Binder design against an HTH araC/xylS-type domain-containing protein

Target sequence: MTPYQSDRIVCTLGGHKEPNLHRWGPGIRDIYALHYIVSGRGTLVTRGVSHPVGPGESFVIFPHTEVYYYPDRDDPWAYVWIEYKGEEAERLMAATCLTPDAPVTGPADRDLSPLFDIMENGNVLPHEKLRSVARLQLLLSYYIEQFPNASLARQTDYVWAAKEYIHHNYWRSGVKVADVVRSVAIERSYLFRLFREATGMSVSAYLTSYRMSRAASLLAESGLAIQAVAYSVGYQDPLYFSRAFKKTTSHTPTEYRRLHRTNDRASADRYLNNTQLPDSL

Starting minibinder sequence: GKVKVDERGFRELGLSEEIVETIVELLEEIGVPNSDISKVYPDSPLVPRSPNVFSFILGVKLKSTGIPEFFKVTLERDPERNQVRVRVERL

Folding the sequences together gives this model.
């Protein structure tokens, strides 16, 4: 059994402050604290830099980072905030452009303050904890949309989006190329050009190839009836499936199963020393 | 012949030749003989799972059938040991 990574995600505290003269720090927290400024102004000081923050803007306190913040004397901020931690929190924050060196956003394109109503009554009952996590994830999804990590924004890849739709939906016999086009929300001929340039094949051919690949795996790894294999990969007609499979693989499904039953190593791994992954994606 | 690798594809993901060679070796360990592989290629971008863990979908085109097989590759950075764990699993 591999060690679990850190705890999933938990909300620990949240609230709101009317216009106020409260100051905090210098100090270090062991959690994320996301603040959204409803009105007024203030300053976050962290890592030797002062960051002014105003209405509709947000700042984040990061774990293990020294911060100090204070309101503008003449126009003190009102804000809402939520505190949270866990490995899933780290993953979600990494999808935003917010970092300890860049802990402030510009103004949001809508009022985010209602989304900060996350914590229920002491947050002690299982359903309260579940709902607080769901609300936090909803809130963070807007930050990911509006203030994305530039690396992940460059990874908005229409070809991958089309492949992902196919990977999740190939099993439905009603899936058509039009559904794939709709899922990526761009012009049809543009998607087809991008897809062929990237893969060397059409969207339709990729769907068929993926279905045949999944069928081959089922034949090798299971005792499912041929009709069940066909249904499982999106074919309503087992005879048509068998003909397509033979055309693609040069074997009937039954012949393929007989020749390709696997010894079931589901996975393997290896550790490499002194090898690096890219620091940013 | 030799296993053909989509070198441009893996370079675009920022993956070293050593990692790609390791992936090819692991495919044999899970029952995909190198002699049956006509090409390996990334079929997705790298997807961050956590600050030190990334995954992507690997496509493997087979000579015997002409159909690709797909696998999940997980790459886990251990900065304390200066190591990367490469894991390949059937999708």
């Amino acid at each position: 059994m591999t060690p679990y990574q850190s705890d999933r995600i938990v909300c620990t505290l949240g609230g709101h402050k009317e216009p106020n003269l409260h100051r905090w720090g210098p100090g270090i927290r062991d959690i994320y604290a996301l603040h959204y400024i409803v009105s007024g102004r203030g300053t976050l000081v962290t890592r030797g830099v002062s960051h002014p923050v105003g209405p509709g803007e947000s700042f984040v306190i990061f774990p293990h980072t020294e911060v100090y913040y204070y309101p503008d004397r003449d126009d003190p901020w009102a804000y809402v905030w939520i505190e949270y931690k866990g490995e899933e929190a780290e993953r979600l924050m990494a999808a935003t452009c917010l970092t300890p060196d860049a802990p402030v956003t510009g103004p949001a394109d809508r009022d985010l303050s209602p989304l900060f109503d996350i914590m229920e009554n002491g947050n002690v009952l299982p359903h309260e904890k579940l709902r607080s996590v769901a609300r936090l994830q909803l809130l963070l999804s807007y930050y990911i949309e509006q203030f994305p990590n530039a690396s992940l924004a460059r990874q908005t890849d229409y070809v991958w989006a089309a492949k992902e739709y196919i990977h999740h939906n190939y099993w439905r016999s009603g899936v058509k190329v039009a559904d794939v086009v709709r899922s990526v929300a761009i012009e049809r001929s543009y998607l087809f050009r991008l897809f062929r340039e990237a893969t060397g094949m059409s969207v339709s051919a990729y769907l068929t190839s993926y279905r045949m690949s999944r069928a081959a795996s089922l034949l090798a790894e299971s005792g499912l009836a041929i009709q069940a294999v066909a249904y499982s990969v999106g074919y309503q007609d087992p005879l048509y499936f068998s003909r397509a499979f033979k055309k693609t693989t040069s074997h009937t499904p039954t012949e393929y199963r007989r020749l390709h039953r696997t010894n079931d190593r589901a996975s393997a791994d290896r550790y490499l020393n002194n090898t690096q992954l890219p620091d940013s994606l | 012949g030799k296993v053909k690798v989509d070198e441009r594809g893996f370079r675009e993901l920022g993956l070293s030749e050593e990692i790609v060679e390791t992936i090819v070796e692991l495919l044999e360990e899970i029952g995909v003989p190198n002699s049956d592989i006509s090409k390996v290629y990334p079929d997705s971008p790298l997807v961050p799972r956590s600050p030190n863990v990334f995954s992507f979908i690997l496509g493997v085109k087979l000579k015997s059938t002409g159909i690709p097989e797909f696998f999940k590759v997980t790459l886990e950075r251990d900065p304390e040991r200066n190591q990367v764990r490469v894991r390949v699993e059937r999708l």

All structures and outcomes here came from a structural model, so they are plausible predictions that no experiment has checked.

Variant 1. The substitution V84W in the binder was predicted to destabilize the complex. In the parent, here the starting design, V84 lay in strand 5, pairing its backbone with target L272 and resting its side chain against T275 and L277. With tryptophan, the model found no reliable binding arrangement. The large ring system probably could not fit there without disturbing the strand pairing.

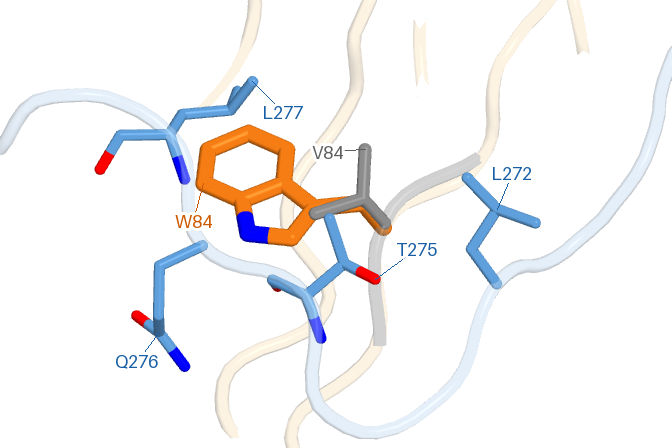
V84W overlaid on the parent's pose near target L272, T275, Q276 and L277, with the old side chain gray, the new one orange and target residues blue. Here and below, any dashes link polar atoms that lie close in one sampled model; the text follows the consensus of the predictions, so the two can differ.

Variant 2. E89L was inferior to the parent by the score. Binder E89, further along strand 5, had leaned on target S267, and the leucine variant could not be placed with confidence. A polar side chain may suit the neighboring serine better, although this modest contact did not fully explain the result.

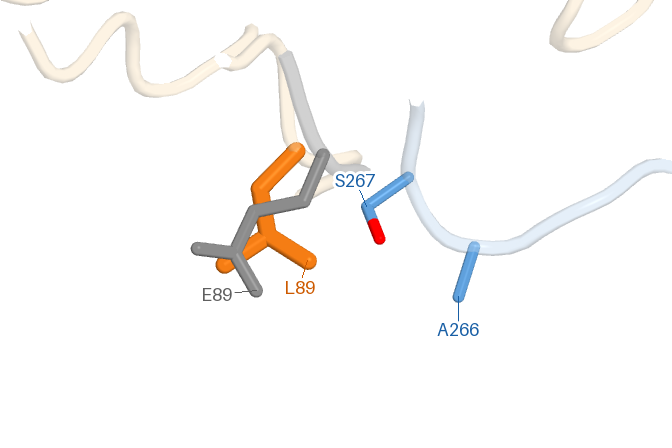
E89L beside target A266 and S267.

Variant 3. E69L was predicted to stabilize the complex and became the parent. Binder E69, in strand 4, had only grazed target S213 and Y256, whereas leucine settled against S213 and T249. Burying a charged group is costly, so an uncharged side chain probably fitted more easily against these helical residues. The gain came even though binder P48 lost contact with target L281, and binder I67 with target M212.

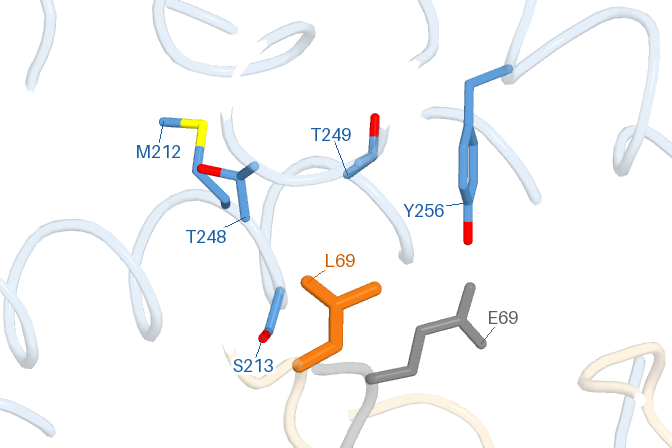
E69L among target M212, S213, T248, T249 and Y256.

Variant 4. Together, L13M, E29Y, R85K and R90M were superior by the score, and all four were carried forward. In the binder's terminal loop, R90 had touched target S217 and hydrogen-bonded to H260. Methionine instead nestled among A216, S217, A220, Y256 and A266 and formed a backbone hydrogen bond with A266, suggesting that this partly nonpolar patch suited a flexible hydrophobic chain. In helix 2, Y29 lay against target R265, giving up glutamate's contact with A268 and salt bridge to R270. K85 preserved the salt bridge to target D269, and M13, like leucine, merely brushed target P278. Binder T65, I67 and P68 also gained contacts. No substitution was tested alone, so none could take the credit.

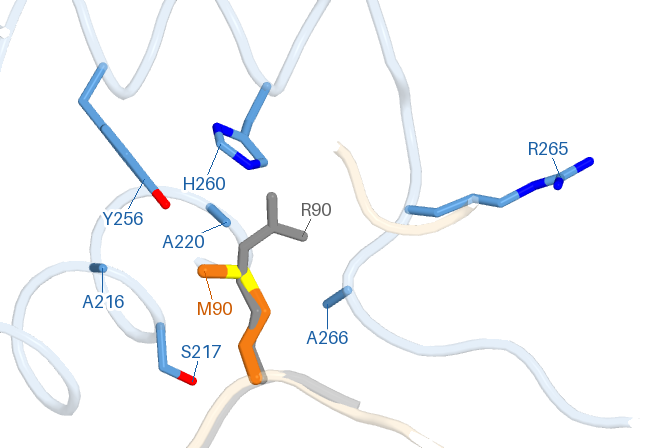
R90M with target A216, S217, A220, Y256, H260, R265 and A266.

Variant 5. L62H left the predicted stability about unchanged, and the parent was kept. Binder L62, in strand 3, had hardly reached target T248 and T249, and histidine made no lasting contact. Binder L69 picked up target M212, while binder T65 lost its packing on T248, T249 and S250. Position 62 seemed peripheral enough to tolerate a polar residue.

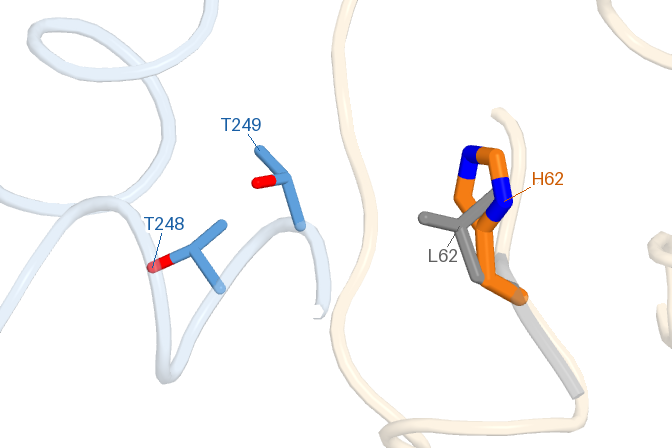
L62H near target T248 and T249.

Variant 6. Combining D43R, L62I, L75V and L91Q was predicted to destabilize the complex greatly. No dependable pose emerged. In the parent, the binder's loop residue D43 had formed a salt bridge with target K163 and a hydrogen bond with Y206, so arginine would have put like charges together. Binder L75 had rested on target L277, and L91 on Y210, S213 and R214; a shorter valine and a polar glutamine may have weakened that packing. L62I changed a marginal position. The individual effects could not be separated.

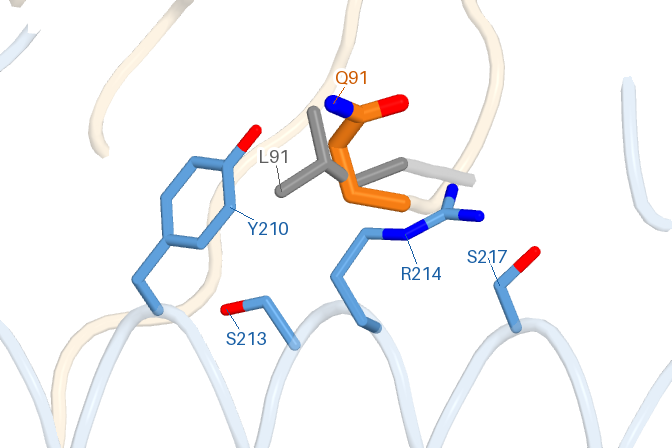
L91Q superimposed on the parent's pose, with target Y210, S213, R214 and S217.

Variant 7. The set I19T, Y29V, N82G and K85P scored as far inferior to the parent. Binder I19 and Y29, in helix 2, had lain against target T275 and R265, respectively. In strand 5, N82 had hydrogen-bonded to target N274 and Q276, and K85 had formed the salt bridge with D269. The variant had no trustworthy pose. Proline lacks a backbone NH and glycine is very flexible, so damage to the pairing strand was one possible cause.

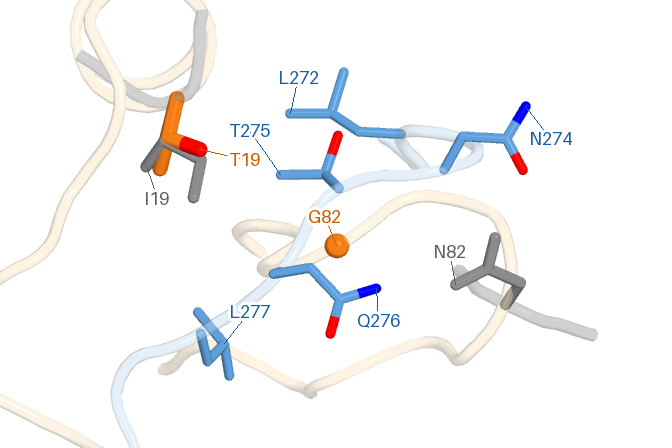
N82G and I19T laid onto the parent's pose, near target L272, N274, T275, Q276 and L277.

Variant 8. With G31F, F54H, L69N and R87Q, the complex was predicted to be much less stable. The model could not settle on a placement. The substitutions removed binder R87's salt bridge to target D269 and put polar groups where L69 had met target S213 and T249 and where F54 had met target L277. They also added bulk at the loop residue G31, which had only skimmed target H260 and N263. Any of these might have contributed.

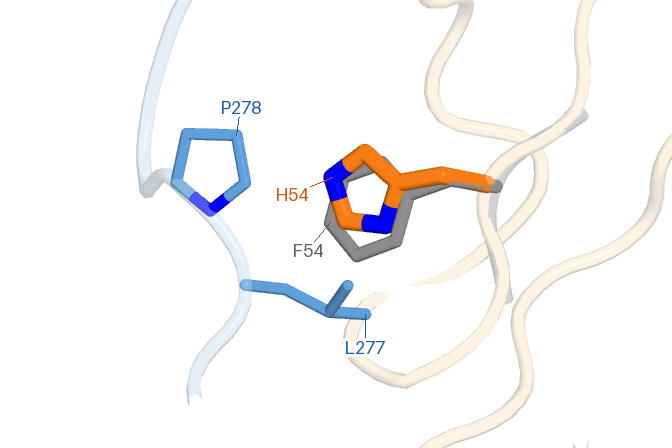
F54H overlaid on the parent's pose beside target L277 and P278.

Variant 9. E18Q, I57L, N82E and L91H together were markedly inferior by the score. Binder Q18 kept glutamate's contacts with target L272 and T275, but L57 drew back from target H167, on which isoleucine had packed. E82 retained the backbone pairing with target N274 while losing asparagine's other hydrogen bonds to N274 and Q276. H91 hydrogen-bonded to target Y210 but gave up leucine's packing on Y210, S213 and R214. Binder T65 and I67 also lost contacts, so several losses may have added up.

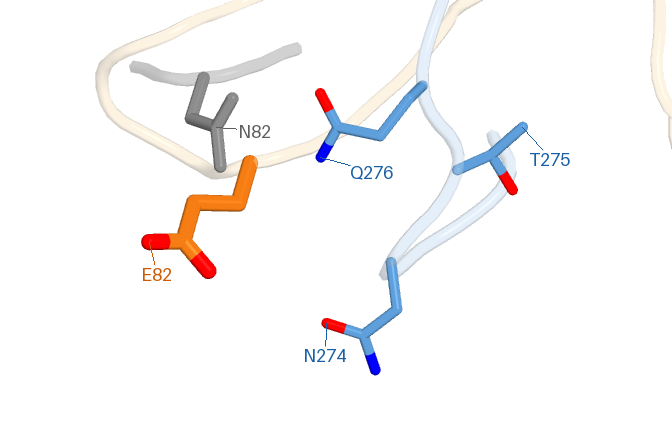
N82E next to target N274, T275 and Q276.

Variant 10. I30G was predicted to destabilize the complex severely. From helix 2, binder I30 had covered target S267 and A268, whereas glycine made no steady contact. Binder T65, I67 and M90 each lost a contact too. Removing the side chain probably left a gap against the target strand, and glycine may also have loosened the helix.

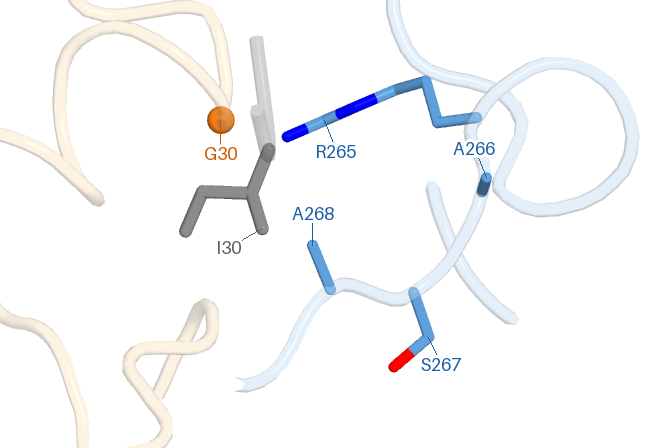
I30G beside target R265, A266, S267 and A268.

Variant 11. By the score, G14V was far inferior to the parent. The binder's loop residue G14 had scarcely touched target P278, and valine packed against it. Elsewhere, binder T22 gained a contact and L91 traded one for another, while T65 and I67 lost hold of target S250 and K247. The new packing did not explain the decline; the loop may have needed a backbone shape that glycine adopts more easily.

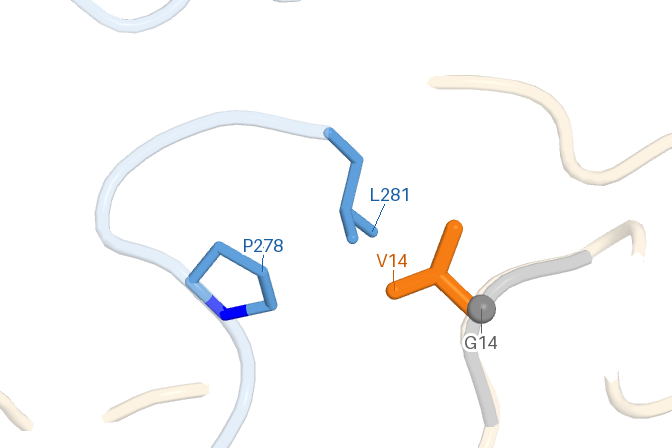
G14V near target P278 and L281, with the parent laid onto the variant's pose.

Variant 12. A large destabilization was predicted for I30A, R77M, R87G and L91H combined. No convincing pose was found. Binder R77 had been only loosely near target L277, P278 and D279, but the other substitutions trimmed I30's cover over target S267 and A268, removed R87's salt bridge to D269 and replaced the well-packed L91. The result agreed with variant 10 on the value of bulk at position 30, without isolating it.

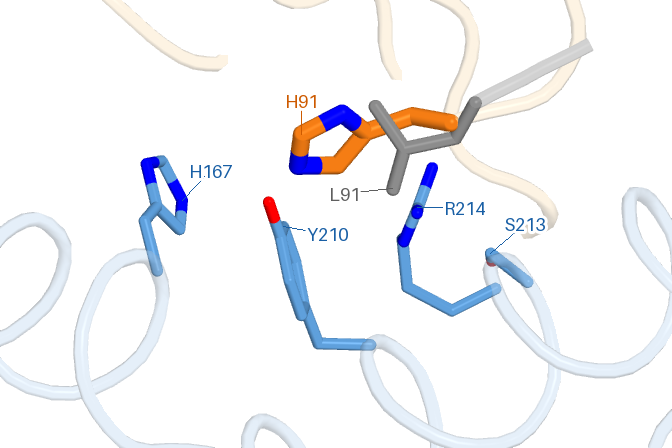
L91H superimposed on the parent's pose, with target H167, Y210, S213 and R214.

Variant 13. D43E was predicted to destabilize the complex substantially. Glutamate reproduced binder D43's interactions with target K163 and Y206, including the salt bridge, and the only loss was distant, between binder M90 and target A216. The contacts therefore did not account for the size of the effect. The extra methylene may have strained the loop, which would mean that length mattered here as well as charge.

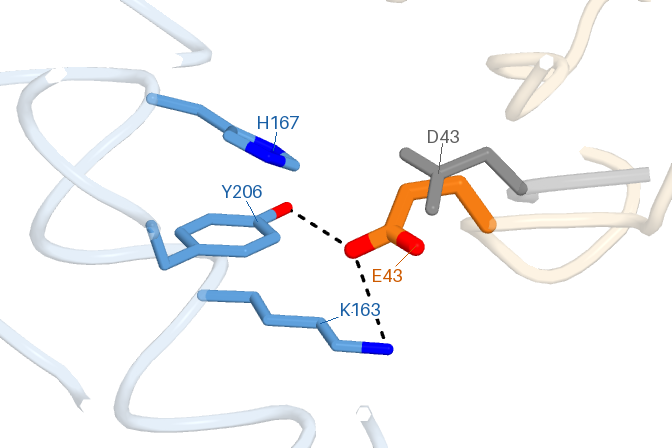
D43E with target K163, H167 and Y206.

Variant 14. L91A proved greatly inferior by the score. Alanine kept the binder's backbone hydrogen bond to target R214 but lost leucine's packing on Y210, S213 and R214. Neighboring M90 lost target A216 and A266, and I67 lost K247, although binder Q83 gained Y271. This single substitution suggested that leucine anchored the binder's end against the target helix, consistent with the poor results of the variants carrying Q91 or H91.

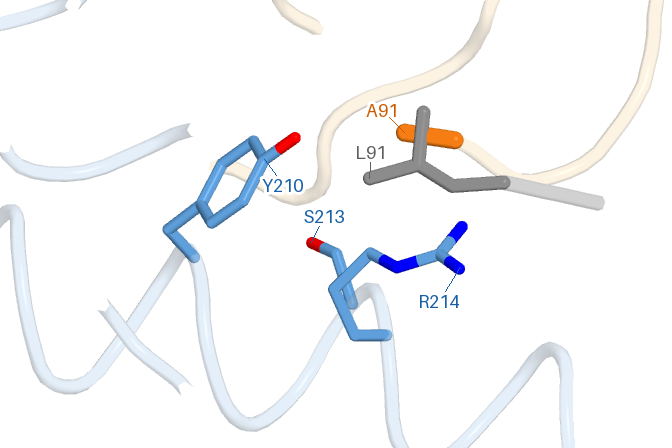
L91A facing target Y210, S213 and R214.

Variant 15. F54A was predicted to stabilize the complex and was adopted as the parent. Binder F54, in strand 3, had pressed on target L277, whereas alanine only brushed L281. Binder R77 gained a packing contact with L281. Removing the ring may have given the target's C-terminal tail room to settle, which would also fit histidine having been part of a much inferior variant.

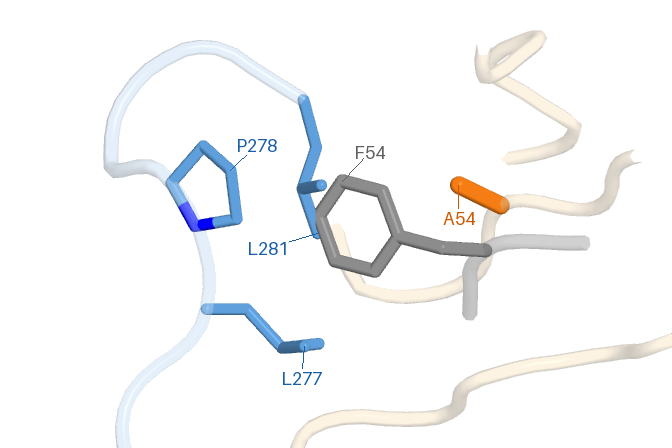
F54A near target L277, P278 and L281.

Variant 16. G14Y was predicted to leave the complex far less stable than the parent's. Binder G14 had made only glancing contact with target P278, and the tyrosine variant could not be positioned reliably. Since valine had also fared badly, this loop probably needed glycine's small size or backbone freedom.

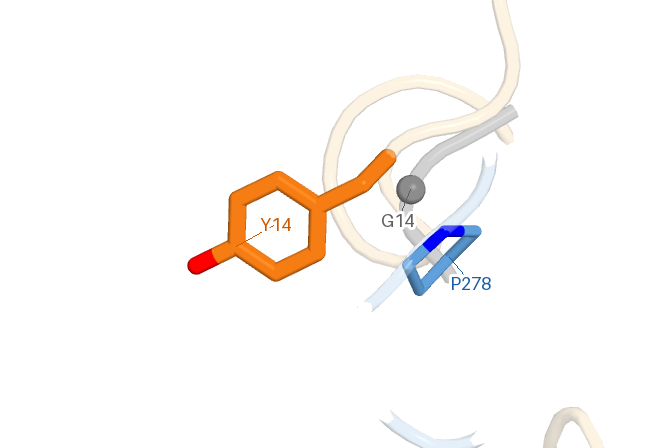
G14Y beside target P278.

The best design was variant 15, which carried L13M, E29Y, F54A, E69L, R85K and R90M. It was far superior to the starting design by the score, and its interface was modelled with confidence.

Final sequence: GKVKVDERGFREMGLSEEIVETIVELLEYIGVPNSDISKVYPDSPLVPRSPNVASFILGVKLKSTGIPLFFKVTLERDPERNQVKVRVEML

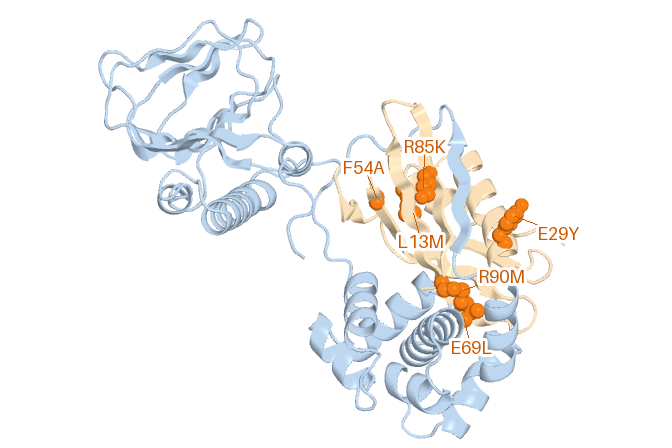
The final complex, with the target pale blue, the binder pale orange and side chains that differ from the start as orange spheres.

The predictions favored a binder whose strand 5 paired with the target's C-terminal segment, through backbone hydrogen bonds from binder positions 82, 84, 86, 88 and 90 to target N274, L272, R270, A268 and A266. Along that strand, the best design kept a compact valine at 84, glutamate at 89, and positive side chains at 85 and 87 near target D269. Helix 2 covered the same segment, with isoleucine at 30 much preferred to glycine.

Against the target's helices, the model favored leucine at binder positions 69 and 91, and the best design added methionine at 90 between target A216, S217 and Y256. Facing target K163 and Y206, position 43 did best with aspartate, even compared with glutamate. Near the target's tail, small residues were favored: glycine at 14 and alanine at 54. The predictions argued against bulk at 14 or 84, leucine at 89, stripping the side chains at 30 or 91 and, less certainly, proline or glycine in the pairing strand.